# Antibody mutations at a loop-rich surface of a bacterial Trm112 family protein

A loop aspartate, held between lysines from both chains of the starting antibody Fv, marks the modelled binding site on the target, a bacterial Trm112 family protein. All structures and outcomes here are computed predictions, not measurements, and real binding may differ.

Target sequence: MERVDPELVEILVCPKTRENVELASVEIVEKINQAISAKRIRNVDDQPVTEALQDGLIRDDGKIIYPIRDCIPVMLIGEGIPMDQLD

Starting Fv: VH: EVKLDETGGGLVQPGRPMKLSCVASGFPFDSATMNWVRQSPEKGLEWVAQIYIDGDDPETYYSDSVKGRFTISRDDSKSSVYLQMNNLRAEDMGIYYCTSKFRYTYYWGQGTLVTVSA VL: DVVMTQTPLSLPVSLGDQASISCRSSQSLKNYNGNDMLHWYLQKPGQSPKLLIYKASTRASGVPDRFSGSGSGTDFTLKISRVEAEDLGVYFCSQTLDHPYTFGGGTKLEIK

Predicted structure:
Amino acid sequence: MERVDPELVEILVCPKTRENVELASVEIVEKINQAISAKRIRNVDDQPVTEALQDGLIRDDGKIIYPIRDCIPVMLIGEGIPMDQLD
Amino acid sequence: EVKLDETGGGLVQPGRPMKLSCVASGFPFDSATMNWVRQSPEKGLEWVAQIYIDGDDPETYYSDSVKGRFTISRDDSKSSVYLQMNNLRAEDMGIYYCTSKFRYTYYWGQGTLVTVSA
Amino acid sequence: DVVMTQTPLSLPVSLGDQASISCRSSQSLKNYNGNDMLHWYLQKPGQSPKLLIYKASTRASGVPDRFSGSGSGTDFTLKISRVEAEDLGVYFCSQTLDHPYTFGGGTKLEIK
Repeated sequence: MERVDPELVEILVCPKTRENVELASVEIVEKINQAISAKRIRNVDDQPVTEALQDGLIRDDGKIIYPIRDCIPVMLIGEGIPMDQLD
Repeated sequence: EVKLDETGGGLVQPGRPMKLSCVASGFPFDSATMNWVRQSPEKGLEWVAQIYIDGDDPETYYSDSVKGRFTISRDDSKSSVYLQMNNLRAEDMGIYYCTSKFRYTYYWGQGTLVTVSA
Repeated sequence: DVVMTQTPLSLPVSLGDQASISCRSSQSLKNYNGNDMLHWYLQKPGQSPKLLIYKASTRASGVPDRFSGSGSGTDFTLKISRVEAEDLGVYFCSQTLDHPYTFGGGTKLEIK
């Protein structure tokens, strides 16, 4: 499976705040996926996140991550995943 | 070329209000998080307030020392950010900077002096 | 609040010397993505602060390569490999991990 285009990541921004996003580390994606499998993750729309992330785009402040599915960034406000759920 | 122009500072008596303005140019203002930061000899640099872009209800944050007395606001149609300061105290004296984060760059204005004196 | 402690308060140097400034935070500055949300500024006399280094080690645009940032977590260092007259002023570290954002007390770089 192809990975997301790095040049596309450089031009993407948070749909809510317009802050930069960057590709999340493998470690962070693994932590989120462990929490998803434990049913501890809800998105901004308060919907359970049930599908593991292949990749993610984390906002520059580190506070929200947007899923990448099939190498396509899901840049919708409601699909954002608050990172404080990992505490 | 990015430019942040603060105005509205001056001499004010304790307990009185003052409003600062900052006009921005040279970047897409509707894509920038805006802050006020003040500087005094006693306390150095202190972050005061922040406003995110969020349509009609932007998120705002305040330092504890100004919470309840100061209000940050923005008008994207005028590329402007404001700081309404109520019940000013001697501790609020200093140079107030308008700052912007756009992408990875932090920009600062030249500051406006607020003097609080009886 | 995250307390930022800079040392030294004053750093006298000769032109051409290496200078090293320390910043220590009361808690880790790493965000969830592993970036250190620590930034360095220079304030020249009569001017507002100007960004030198962001996220601990990345030089801002136009900053000469004689400036370098290092460190992680709670301990950070700004180095100037060969001090020039234009480098004089007060250096500040700051953190943007959590509100309230906080600054170090500053380090004055001055010529002996």

Antibody residues carry the prefix H: (heavy chain) or L: (light chain), and target residues have none. Numbering is sequential along each chain rather than by an antibody scheme. Each candidate is made from, and compared with, the parent sequence, the best design so far.

## 1. L to K at position L:97

This CDR-L3 mutation leaves predicted binding about the same. Leucine and lysine each only graze target K63, so the position appears peripheral. The parent sequence is retained.

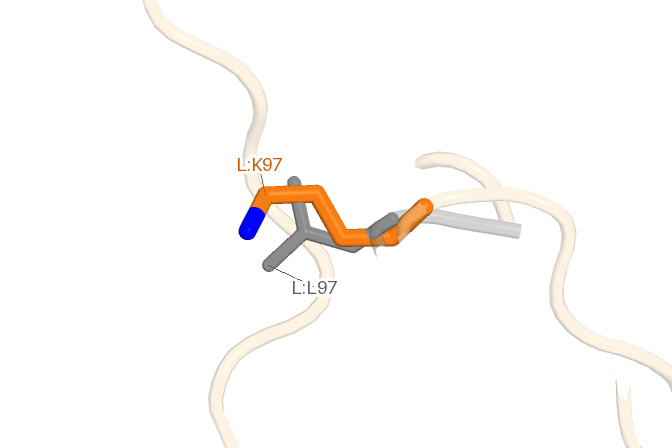
L to K at position L:97, with the old side chain gray and the new one orange; target residues, blue in other close-ups, are too distant to be drawn. In every panel, a dashed line is a polar contact in that particular model; the discussion ignores those that don't recur across predictions.

## 2. N to I at position L:31

By the model, isoleucine here in CDR-L1 leaves the Fv about as likely to bind, and it is not adopted. The asparagine hydrogen-bonds to the backbone of D60 and rests against G62, whereas isoleucine lies against D61 and G62. The added packing may offset the lost bond.

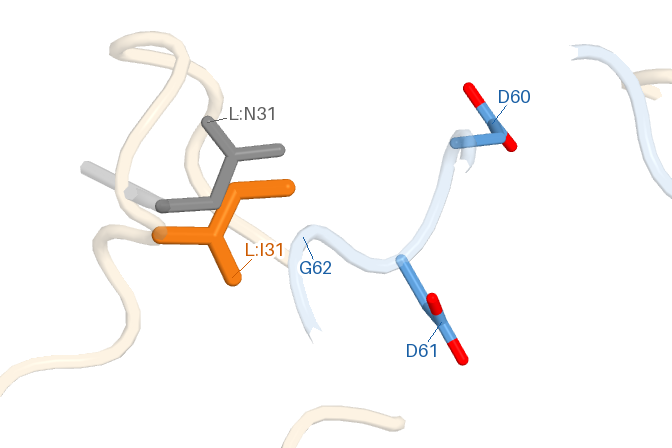
N to I at position L:31, beside target D60, D61 and G62.

## 3. Y to V at position H:104

Predicted binding hardly changes with valine at this CDR-H3 position, so the parent sequence stands. The tyrosine lies against N20 and D60, which the smaller valine scarcely reaches. The ring's packing therefore seems to contribute little.

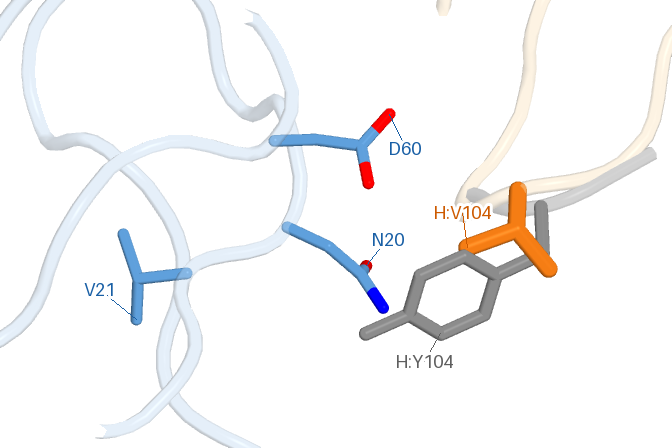
Y to V at position H:104, with target N20, V21 and D60.

## 4. E to P at position H:59, N to Y at position L:35 and K to Y at position L:55

Together these mutations weaken predicted binding, and none is kept. In the parent sequence, H:E59 forms a salt bridge with K16, L:N35 hydrogen-bonds to E22, and L:K55 pairs with the charge of D60. The candidate cannot be placed reliably on the target. Loss of these polar pairings is a plausible cause, but no single mutation can be blamed.

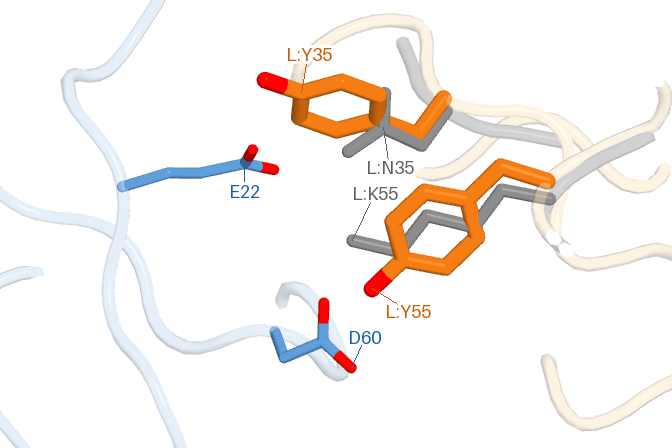
N to Y at position L:35 and K to Y at position L:55, laid onto the earlier design's pose near target E22 and D60.

## 5. R to M at position H:103

With methionine here in CDR-H3, the model finds the Fv less likely to bind. The arginine rests against N20, while the candidate has no dependable docked position. Methionine is long but uncharged, so positive charge may matter near this acidic surface. Arginine stays.

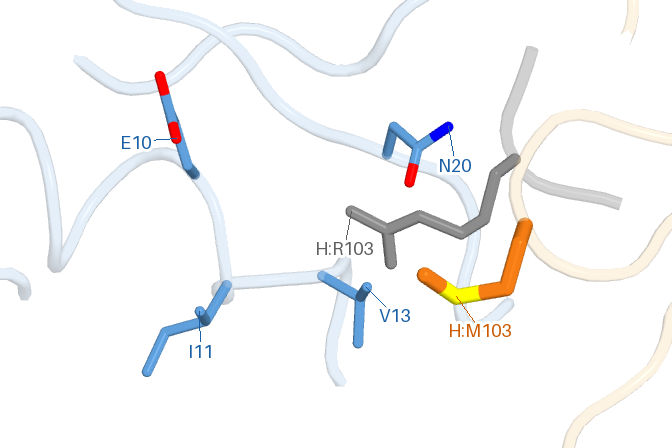
R to M at position H:103, with target E10, I11, V13 and N20.

## 6. D to R at position H:30

This charge reversal in CDR-H1 gives weaker predicted binding and is dropped. The aspartate only brushes R18, and with arginine the arrangement of the complex becomes uncertain. Repulsion from R18 is possible, though the contacts do not establish it.

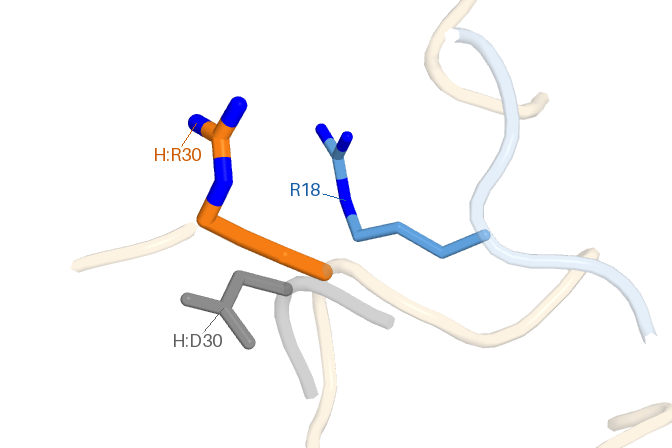
D to R at position H:30, beside target R18.

## 7. Y to K at position H:104

Lysine strengthens predicted binding, and this candidate becomes the parent sequence. It gives up the tyrosine's packing against N20 and D60 and only skims N20. Elsewhere, L:Y54 gains a hydrogen bond to D60, and L:K55 gains one to that residue's backbone. Since valine made no difference, the benefit probably comes from positive charge more than from removing the ring.

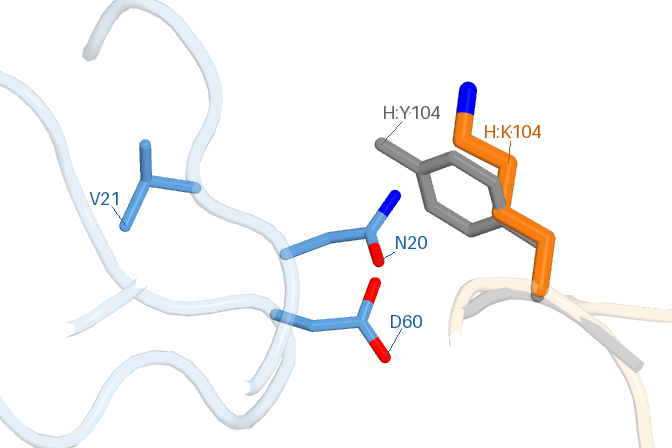
Y to K at position H:104, with target N20, V21 and D60.

## 8. P to Y at position H:58, N to I at position L:31 and S to T at position L:57

The combination is more likely to bind, by the model, and all three mutations are carried forward. Neither H:58 in CDR-H2 nor L:57 in CDR-L2 touches the target consistently, before or after. L:I31 keeps contact with D61 and G62 but loses the asparagine's bond to the D60 backbone.

Elsewhere, H:G55 gains a backbone-to-backbone hydrogen bond with K16 and L:K55 settles against D60, while H:R103 leaves N20 and L:N35 loses its bond to E22. The interface seems to shift, and no one mutation can take the credit; isoleucine alone was neutral in candidate 2.

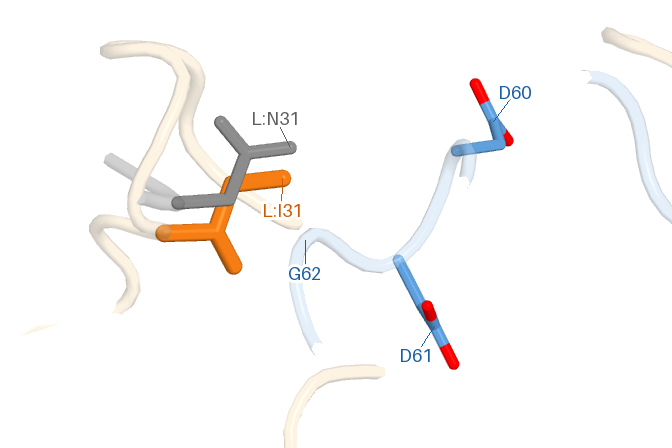
N to I at position L:31, near target D60, D61 and G62.

## 9. Y to L at position L:32

Predicted binding is weaker with leucine at this CDR-L1 position, so tyrosine stays. The tyrosine lies against the helix residues M83 and L86 and hydrogen-bonds to D87. Leucine retains only M83, and L:I31 loses G62, although L:N35 regains its bond to E22. Hydrophobicity alone appears insufficient.

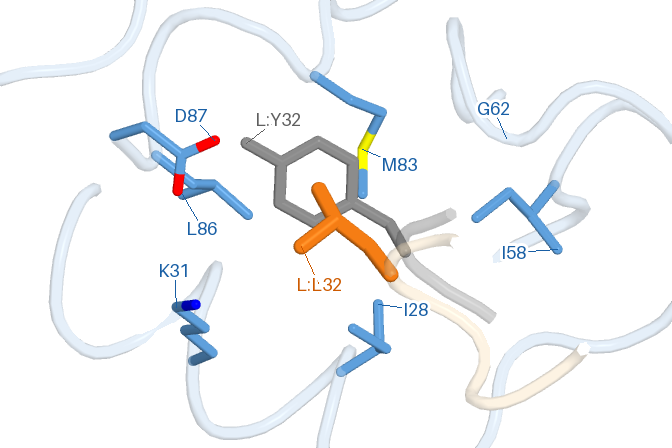
Y to L at position L:32, with target residues including G62, M83, L86 and D87.

## 10. Y to V at position L:32

Valine also lowers the modelled likelihood of binding and is set aside. It contacts G62 and M83, and L:N35 again bonds to E22, but the tyrosine's links to L86 and D87 are gone. A short, branched side chain presumably cannot span this patch.

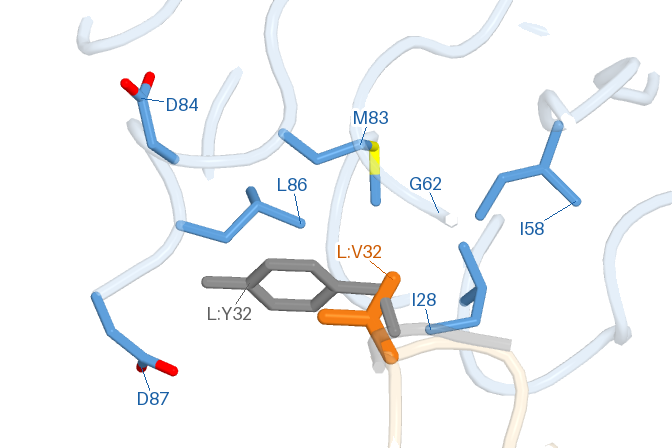
Y to V at position L:32, with target residues including G62, M83, L86 and D87.

## 11. Y to R at position L:32

The arginine candidate is predicted to bind more weakly and is not kept. Although it could in principle pair with D87, it contacts only M83, and L:I31 loses G62. Taken together, the replacements suggest that this patch suits a flat ring with a hydrogen-bonding tip.

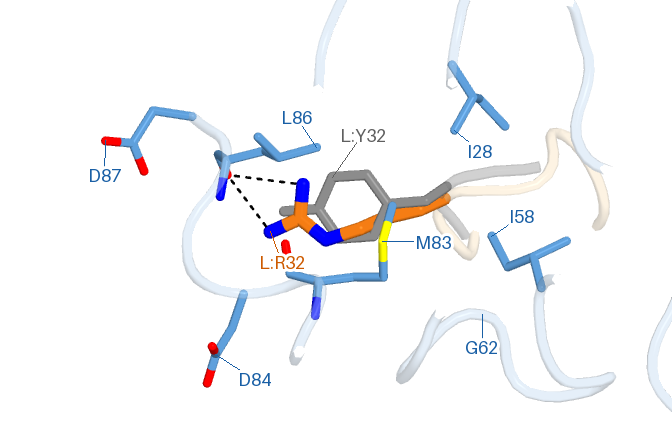
Y to R at position L:32, with target residues including G62, M83, L86 and D87.

## 12. I to A at position L:31

Alanine makes binding less likely in the model, and isoleucine remains. Packing against D61 and G62 dwindles to a glancing contact. L:N33 trades its bond to the S25 backbone for one to the D60 backbone, and L:K55 no longer rests against D60. New contacts of L:Y32 with D87 and L:N33 with G62 do not compensate. Alanine may be too small to support this target loop as isoleucine or asparagine does.

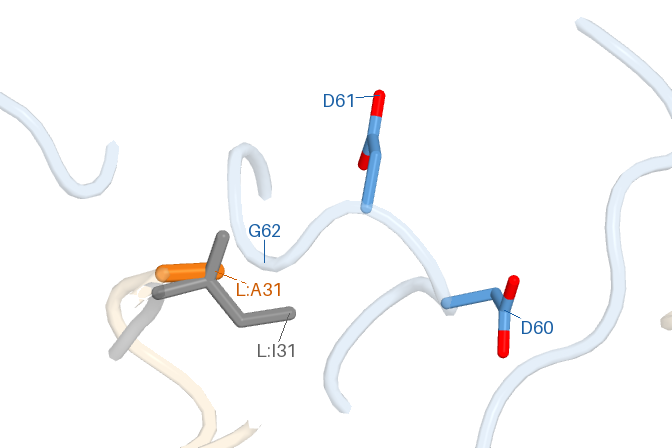
I to A at position L:31, beside target D60, D61 and G62.

## 13. K to Q at position H:104

Predicted binding weakens with glutamine, and the parent sequence is unchanged. The lysine by now lies against N20 and forms a salt bridge with E22, whereas glutamine only brushes N20 and D60. L:Y54 loses its bond to D60 and L:K55 its packing there, though L:Y32 gains I28 and L:N35 bonds to E22. Polarity without charge seems not to be enough.

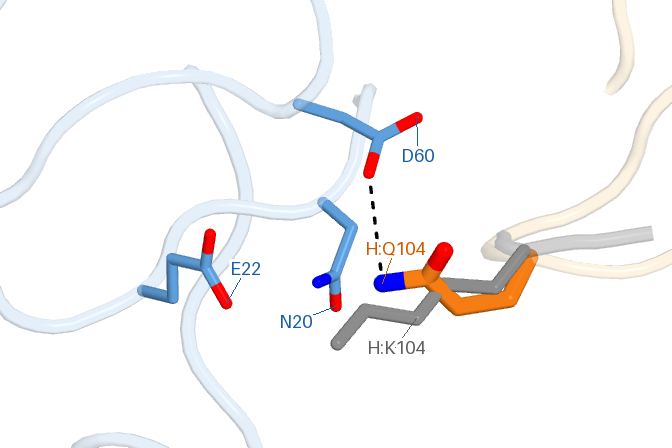
K to Q at position H:104, with target N20, E22 and D60.

## 14. K to R at position H:104

Arginine gives stronger predicted binding and enters the parent sequence. It keeps the contact with N20 but forms its salt bridge with E10 instead of E22. Its longer reach and broad guanidinium group probably let it engage E10 while preserving the charge this position favors.

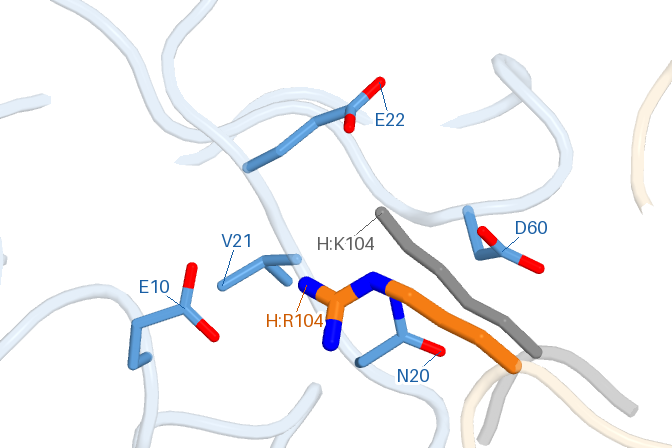
K to R at position H:104, with target E10, N20, V21, E22 and D60.

## 15. S to I at position H:31

By the model, this CDR-H1 mutation makes the Fv far less likely to bind, and it is discarded. Both side chains touch R18, but with isoleucine the H:D30 backbone loses its hydrogen bond to R18 and H:I53 loses its packing there. The bulkier, branched group may push R18 away from these neighbors.

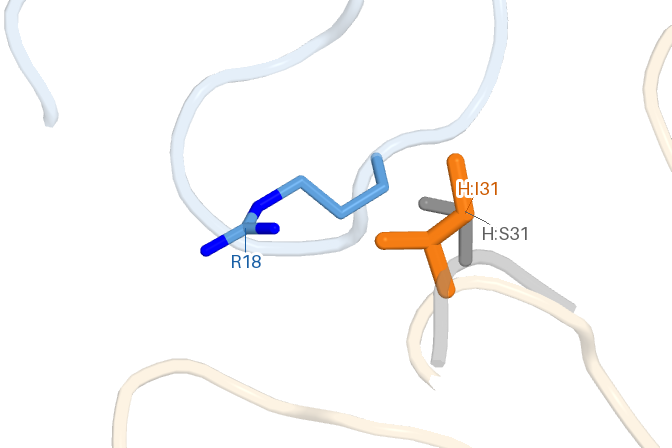
S to I at position H:31, beside target R18.

## 16. N to H at position L:35

Histidine here in CDR-L1 raises the modelled likelihood of binding and is carried forward. The asparagine hydrogen-bonds to E22 in the current parent sequence; histidine preserves that bond and also lies against the glutamate. H:R103 gains a salt bridge with E10, and L:Y32 a hydrogen bond to the D87 backbone. The imidazole ring plausibly fills space without sacrificing the polar pairing.

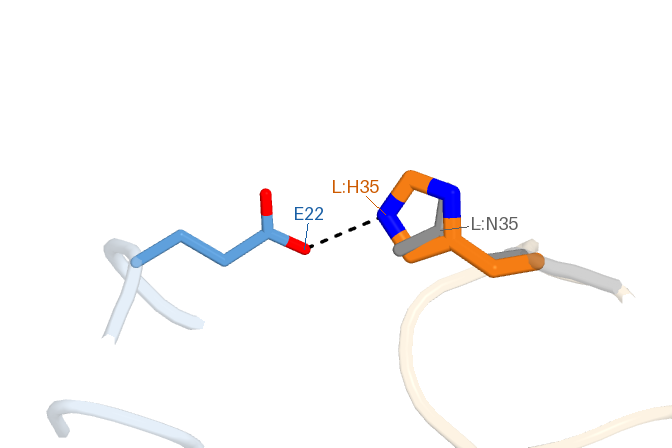
N to H at position L:35, beside target E22.

## 17. K to R at position L:55

This CDR-L2 mutation weakens predicted binding, so lysine is retained. Lysine engages D60 through a salt bridge, packing and a hydrogen bond to its backbone. Arginine forms only salt bridges, with E22 and D60. H:R104 turns from E10 to D60, while H:K101 and L:Y54 lose their bonds to D60. Despite its equal charge, the larger group appears to disturb the network around this aspartate.

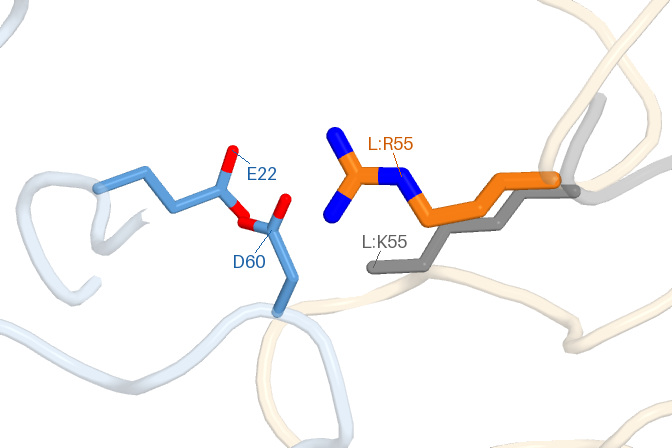
K to R at position L:55, with target E22 and D60.

## The final design

Candidate 16 is the best overall, with a confidently modelled interface and far stronger predicted binding than the start. It carries P to Y at position H:58, Y to R at position H:104, N to I at position L:31, N to H at position L:35 and S to T at position L:57.

Final Fv: VH: EVKLDETGGGLVQPGRPMKLSCVASGFPFDSATMNWVRQSPEKGLEWVAQIYIDGDDYETYYSDSVKGRFTISRDDSKSSVYLQMNNLRAEDMGIYYCTSKFRRTYYWGQGTLVTVSA VL: DVVMTQTPLSLPVSLGDQASISCRSSQSLKIYNGHDMLHWYLQKPGQSPKLLIYKATTRASGVPDRFSGSGSGTDFTLKISRVEAEDLGVYFCSQTLDHPYTFGGGTKLEIK

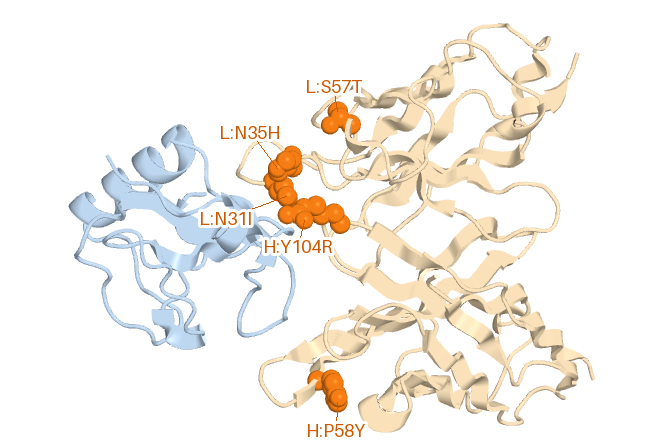
The whole final complex, with the target pale blue, the binder pale orange and the side chains that differ from the start as orange spheres.

## What this target wants from a binder

The predictions favor well-placed positive charge facing the acidic loops: arginines at H:103 and H:104 for E10, and lysines at H:101 and L:55 for D60, supported by the framework residue L:Y54.

In CDR-L1 they favor tyrosine at L:32 to span I28, M83, L86 and D87, and histidine at L:35 to join L:N33 in hydrogen-bonding to E22. L:31 needs enough bulk to meet D61 and G62. On the heavy-chain side, a small residue such as serine at H:31 leaves room for R18, while CDR-H2 lies along K16 to R18.

The model disfavors branched bulk at H:31 most of all. It also argues against arginine at H:30 or L:55, uncharged residues at H:103 or H:104, alanine at L:31, and aliphatic or basic replacements for L:Y32.